# Fitting a minibinder to the quinol monooxygenase YgiN

The binder covers a surface made of a lysine-bearing helical stretch, an exposed β-strand and the loop between them. This surface belongs to the target, quinol monooxygenase YgiN from Breoghania corrubedonensis.

Target sequence: MQTEGVVKELFSIVEVDLKPQYREVYLEAARAMIDAHRADPGLIAQAIHVSPTDPGHCIITIAWRDAHALKAHCDSQSLKTFLKETAPFVARPSIMRTYSIEKEQTLL

Starting binder, 93 residues: EEEEDEEKNSEGDTEEDKKEKRRLRKRLRKALREILKERGLDPNAKIMIEVEMLHAGDGVVRLIKVYINGELTLVHILQDPDLFDELVRRLRQ

The two are predicted to dock like this:
Amino acid sequence: MQTEGVVKELFSIVEVDLKPQYREVYLEAARAMIDAHRADPGLIAQAIHVSPTDPGHCIITIAWRDAHALKAHCDSQSLKTFLKETAPFVARPSIMRTYSIEKEQTLL
Amino acid sequence: EEEEDEEKNSEGDTEEDKKEKRRLRKRLRKALREILKERGLDPNAKIMIEVEMLHAGDGVVRLIKVYINGELTLVHILQDPDLFDELVRRLRQ
Repeated sequence: MQTEGVVKELFSIVEVDLKPQYREVYLEAARAMIDAHRADPGLIAQAIHVSPTDPGHCIITIAWRDAHALKAHCDSQSLKTFLKETAPFVARPSIMRTYSIEKEQTLL
Repeated sequence: EEEEDEEKNSEGDTEEDKKEKRRLRKRLRKALREILKERGLDPNAKIMIEVEMLHAGDGVVRLIKVYINGELTLVHILQDPDLFDELVRRLRQ
């Protein structure tokens, strides 16, 4: 059953694998971008996380108020600038996966 | 067959950029179709793929946005076209 008029919150997980020599530079750039966008409309929360066992692997988590906020971020010039500047630091292709947050649950 | 992606070319796209974008969309659509089938998901889902070539110095970053049934579901960052197969392997995880 579809609930019309309900704004669905979204959650994204970005997997990033860094070249070892650029790990710290990437993390600094990512923290700066997160700080710069802290007050963006519809961005509920954003954080970057490091792996204790794989020093090049990190995850960015992003909570969105709605799909509009997600799309605006993904289309933004700020993100494109960040991607261009940090591309030399990344070892493997990055993937963002986005999940819908349901407000109603039917669990057993 | 499938609904064709709308080719969106920026003013800075070369003919080589346009050719690579078409190849990437084709290869990725095929992979996504296989993944949908493997997971028992809607075989008729509408897949739209937008590729933007971000030129940075002498390198190129491919920003790939995947919409499934109109929803932006996946975003891929591909810095080297030779890493496409690894992208697909990670997508299957």

All structures and outcomes here are computed predictions, untested by experiment. Each step makes substitutions in the parent, the best design so far, and is compared with it.

## Leu63Trp/Leu74Tyr

Would Leu63Trp/Leu74Tyr make the binder better? Probably not; it looks worse, and the parent stays. Binder Leu63 lies against target Lys80 and Leu83. Tryptophan leaves Lys80, reaches target Leu79 and hydrogen-bonds to the backbone of target Cys74, while binder Lys65 loses its bond there. Binder position 74 touches target Arg97 either way. Either substitution could be responsible.

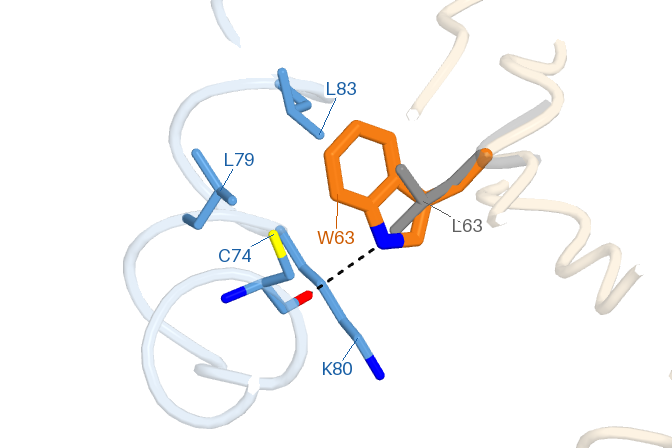
Leu63Trp, with the old side chain gray, the new one orange, and target Cys74, Leu79, Lys80 and Leu83 blue. These views use one predicted model apiece and draw its polar contacts as dashes; some don't hold up in repeat predictions, and the text doesn't count them.

## Gln79Phe

What does Gln79Phe do to the interaction? It is predicted to loosen it, and is dropped. Binder Gln79 hydrogen-bonds to the backbone of target Val90 and Arg92. Phenylalanine rests against the same loop but cannot form those bonds, which may explain the loss.

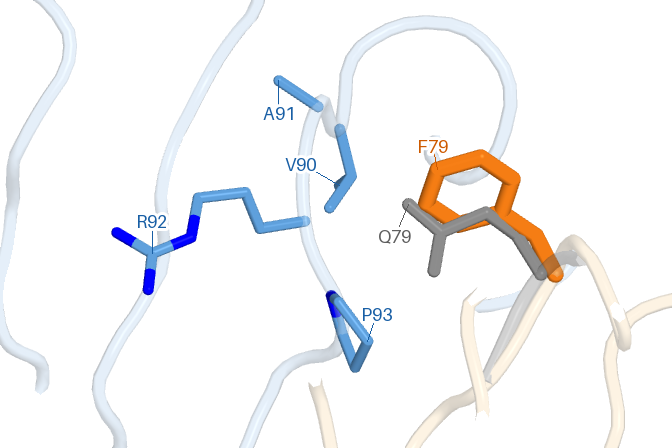
Gln79Phe beside target Val90, Ala91, Arg92 and Pro93.

## Leu63Phe

Could Leu63Phe give the binder a tighter hold? No, the predicted hold stays similar, so leucine remains. The ring keeps target Lys80 and Leu83 and adds Leu79. Binder Lys65 now sits near the like charge of target Lys80, perhaps offsetting the extra packing.

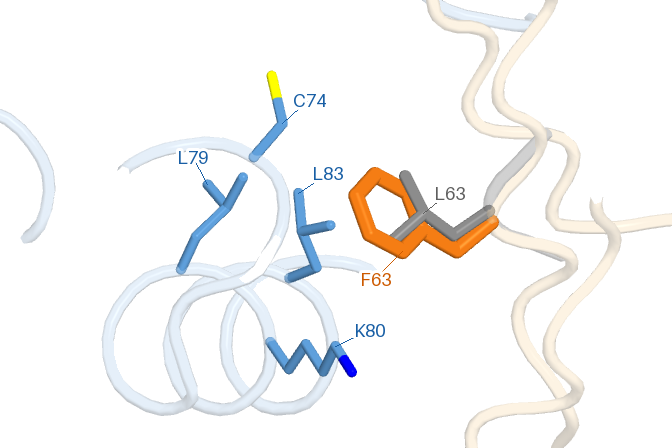
Leu63Phe beside target Cys74, Leu79, Lys80 and Leu83.

## Thr73Leu/Arg90Val

What happens when the binder carries Thr73Leu/Arg90Val? Binding probably deteriorates, and neither is kept. From the binder's second helix, Arg90 forms salt bridges with target Glu15 and Asp17 and bonds to the backbone of target Pro93. Valine exchanges these for contact with target Ile95. Binder position 73 keeps its backbone bond to target Thr98, so the missing arginine is the likelier cause, though it is not tested alone.

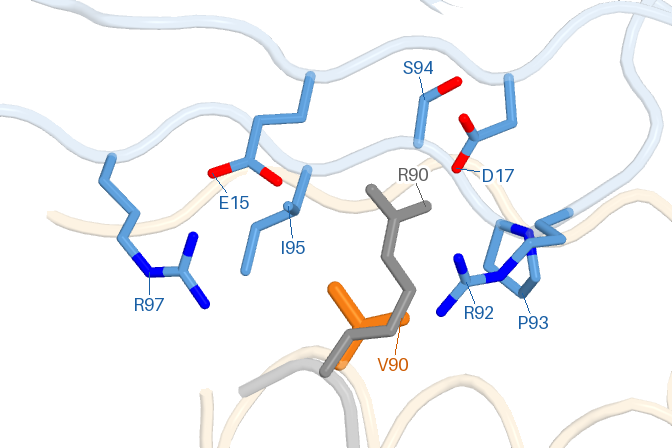
Arg90Val with target residues including Glu15, Asp17, Pro93 and Ile95.

## Leu83Gln

How does Leu83Gln rate as a modification to the binder? Beneficial, by prediction, and it enters the parent. This binder loop residue still touches target Pro93, but now also hydrogen-bonds to the backbone of target Ala91. An amide plausibly suits that loop's exposed backbone. Nearby, binder Gln79 trades its bond to target Val90 for packing against target Ala87 and Val90.

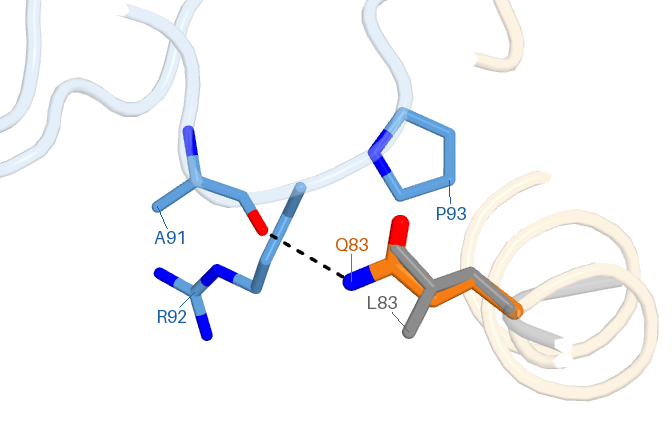
Binder Leu83Gln beside target Ala91, Arg92 and Pro93.

## Ile77Leu

What is the consequence of Ile77Leu for target engagement? Weaker engagement is expected, so isoleucine stays. On the binder's third strand, both residues touch target Leu83 and pair with the backbone of target Ser94. Leucine loses the packing against Ser94, and binder Leu54 parts from target Leu83. Despite new contacts elsewhere, isoleucine's shape seems to fit better.

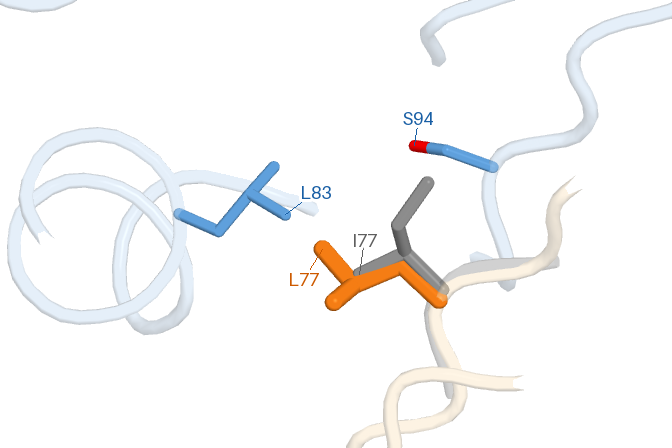
Ile77Leu beside target Leu83 and Ser94.

## Arg23Glu

Would Arg23Glu make the binder better? Probably not; it looks unchanged and is not adopted. Neither residue makes lasting contact with the target from this spot on the binder's first helix, which may be why reversing the charge matters little.

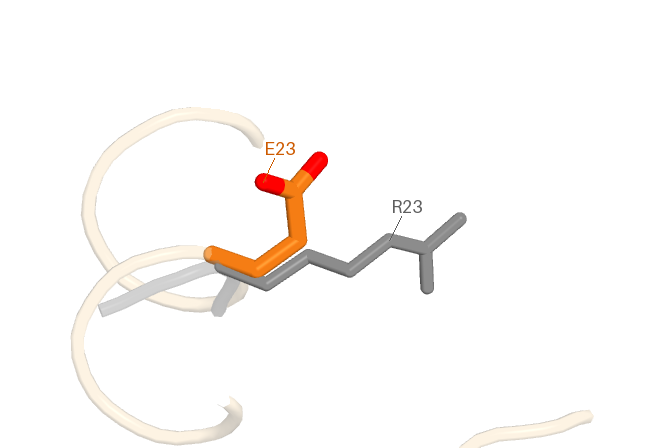
Arg23Glu, with no target residue near enough to draw.

## Leu78Gln/Leu87Ile

What does Leu78Gln/Leu87Ile do to the interaction? It loosens the modelled interaction, and the parent stands. Both binder leucines lean on target Pro93. Ile87 maintains that contact, whereas Gln78 only grazes the ring, and some packing elsewhere is lost. Thinner nonpolar cover on the proline is a plausible cause, but the two effects cannot be separated.

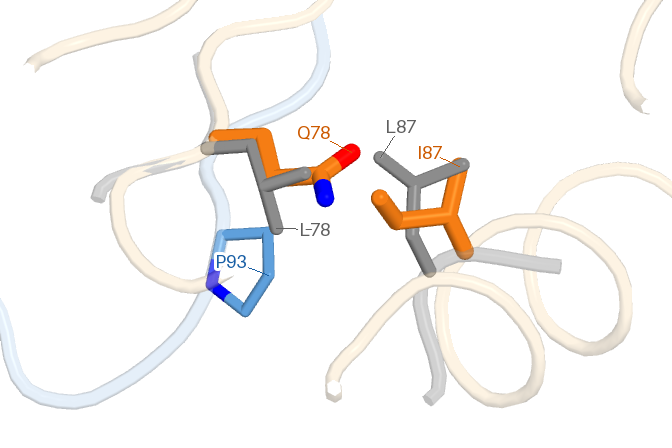
Leu78Gln and Leu87Ile around target Pro93.

## Leu54Glu

Could Leu54Glu tighten the binder's hold? No, the predicted hold is far looser, so leucine stays. On the binder's first strand, Leu54 nestles among target Lys80, Leu83 and Lys84. Glutamate retains only Lys84, forming a salt bridge, and the third strand loses backbone bonds to target Ser94 and Thr98. A charge pair apparently cannot replace the nonpolar packing that helps seat the binder.

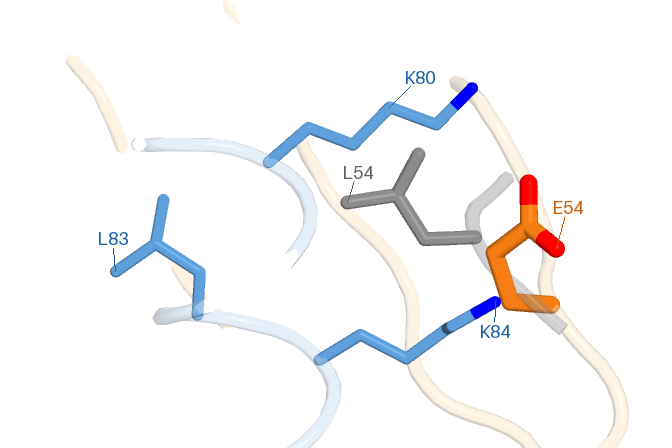
Leu54Glu beside target Lys80, Leu83 and Lys84.

## Ile77Thr/Gln83Phe

What happens to binding with Ile77Thr/Gln83Phe? It is predicted to deteriorate, and both are discarded. Binder Thr77 keeps the strand pairing but swaps packing against target Ser94 for another hydrogen bond. Binder Phe83 touches target Pro93 but loses glutamine's bond to target Ala91. Either loss could matter.

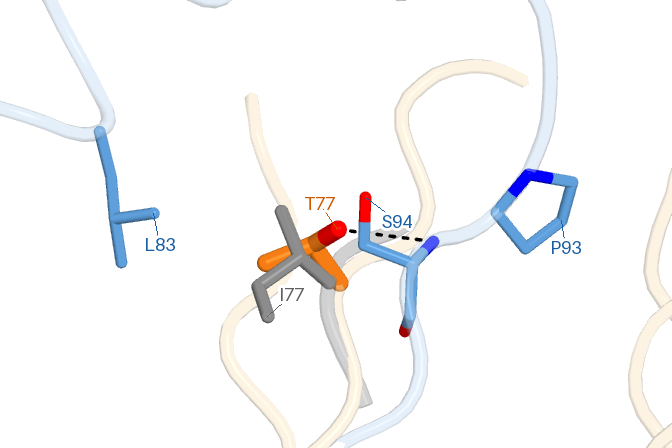
Ile77Thr beside target Leu83, Pro93 and Ser94.

## Leu36Tyr

How does Leu36Tyr rate as a modification? Most likely beneficial, and it joins Gln83 in the parent. Neither side chain at this position in the binder's first helix steadily touches the target, so the contacts do not explain the predicted gain.

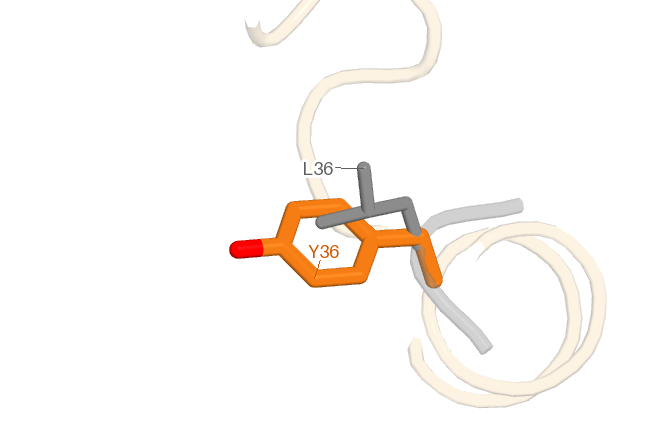
Leu36Tyr, with no target residue close enough to show.

## Leu54Ala/Leu78Tyr

What does Leu54Ala/Leu78Tyr mean for target engagement? Far weaker engagement is predicted, and the pair is dropped. In the parent, Leu54 meets target Lys80, Leu83 and Lys84, while Leu78 meets target Pro93. The variant cannot be placed reliably on the target, so its contacts are unknown. Alanine may leave a gap, tyrosine may crowd the proline, or both.

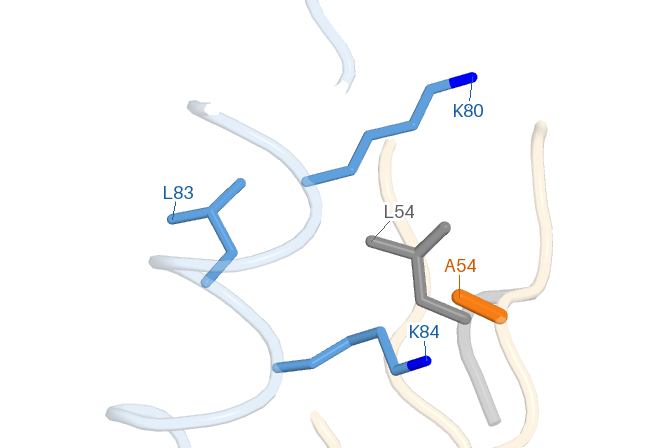
Leu54Ala with target Lys80, Leu83 and Lys84.

## Glu52Lys

Would Glu52Lys make the binder better? Probably not; it looks far worse, and glutamate stays. On the binder's first strand, Glu52 forms a salt bridge with target Lys80. With lysine, the binder sits differently and pairs with target Glu28 instead. Repulsion from Lys80 plausibly disfavors the original placement.

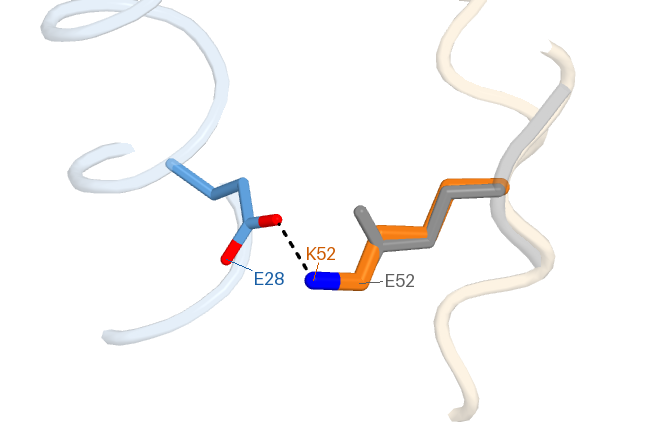
Glu52Lys near target Glu28, with the old binder overlaid on the new pose.

## Leu63Tyr/Leu72Met

What does Leu63Tyr/Leu72Met do to the interaction? It tightens the predicted interaction, and both enter the parent. On the binder's second strand, Tyr63 keeps target Lys80 and Leu83, touches target Cys74 and takes over binder Lys65's bond to its backbone. Binder Met72 stays against Cys74 and exchanges target Leu70 for Lys71. Tyrosine combines the bond seen with tryptophan and the Lys80 contact seen with phenylalanine, which may help, though methionine could equally account for the gain.

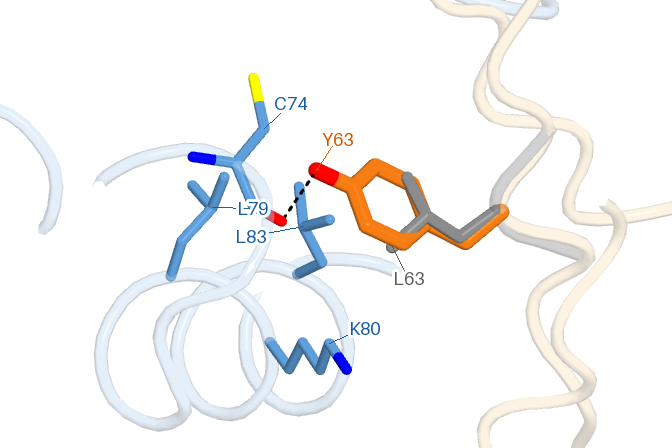
Leu63Tyr beside target Cys74, Leu79, Lys80 and Leu83.

## Glu86Arg

Could Glu86Arg give a tighter hold? No, the computed hold stays similar, and glutamate remains. Arginine on the binder's second helix still touches target Arg92 and Pro93, but like charges replace the salt bridge with Arg92. That bridge may contribute little, or a new bond from binder Arg90 to the backbone of target Glu15 may compensate.

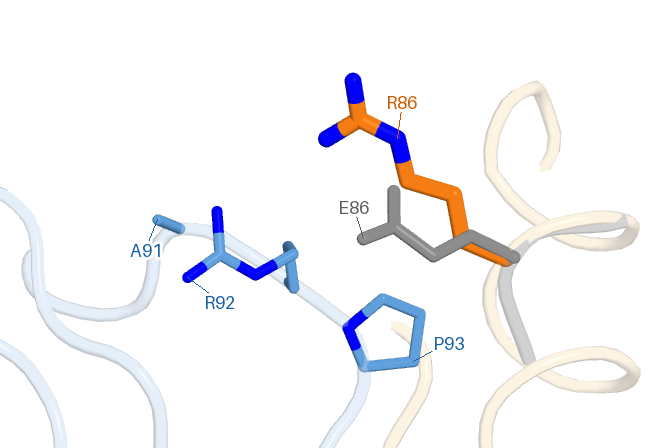
Glu86Arg beside target Ala91, Arg92 and Pro93.

## Leu74Ile

What happens when the binder carries Leu74Ile? Binding is expected to stay level, and the parent is retained. This third-strand side chain shifts from target Arg97 to Ile95, apparently an even exchange.

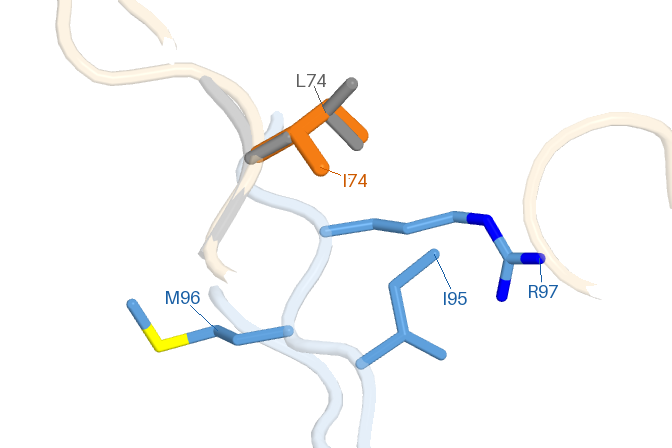
Leu74Ile beside target Ile95, Met96 and Arg97.

## The resulting design

The best design carries Leu36Tyr/Leu63Tyr/Leu72Met/Leu83Gln. It is predicted to bind far better than the start, with a confidently modelled interface.

Final sequence: EEEEDEEKNSEGDTEEDKKEKRRLRKRLRKALREIYKERGLDPNAKIMIEVEMLHAGDGVVRYIKVYINGEMTLVHILQDPDQFDELVRRLRQ

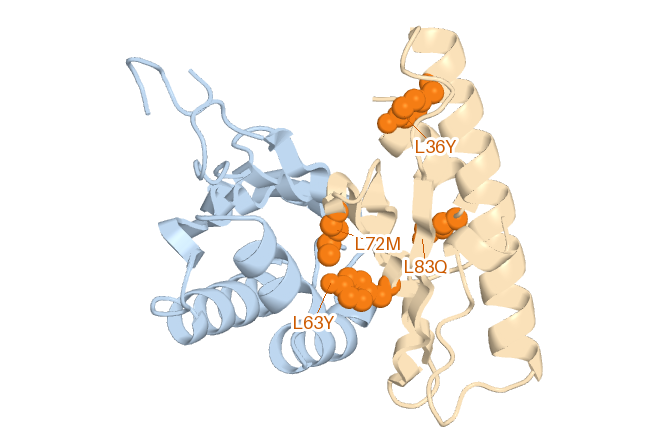
The final complex, with the target pale blue, the binder pale orange and the substituted side chains as orange spheres.

## What this target wants from a binder

The predictions favor a binder strand whose positions 73, 75 and 77 pair with the backbone of target Thr98, Met96 and Ser94. Nonpolar side chains flank it: binder Leu54 and Ile77 against target Leu83, and binder Leu78 and Leu87 against target Pro93. Binder Tyr63 and Met72 are favored as a pair around target Cys74.

Among polar contacts, the predictions favor an acid at binder position 52 facing target Lys80, glutamines at binder positions 79 and 83 beside the target loop, and probably binder Arg90 facing target Glu15 and Asp17. Binder Tyr36 helps for reasons unexplained, while binder positions 23, 74 and 86 tolerate the single substitutions tried.

Above all, the predictions argue against a positive charge at binder position 52 or giving up leucine at 54. They also disfavor leucine at 77 and phenylalanine at 79.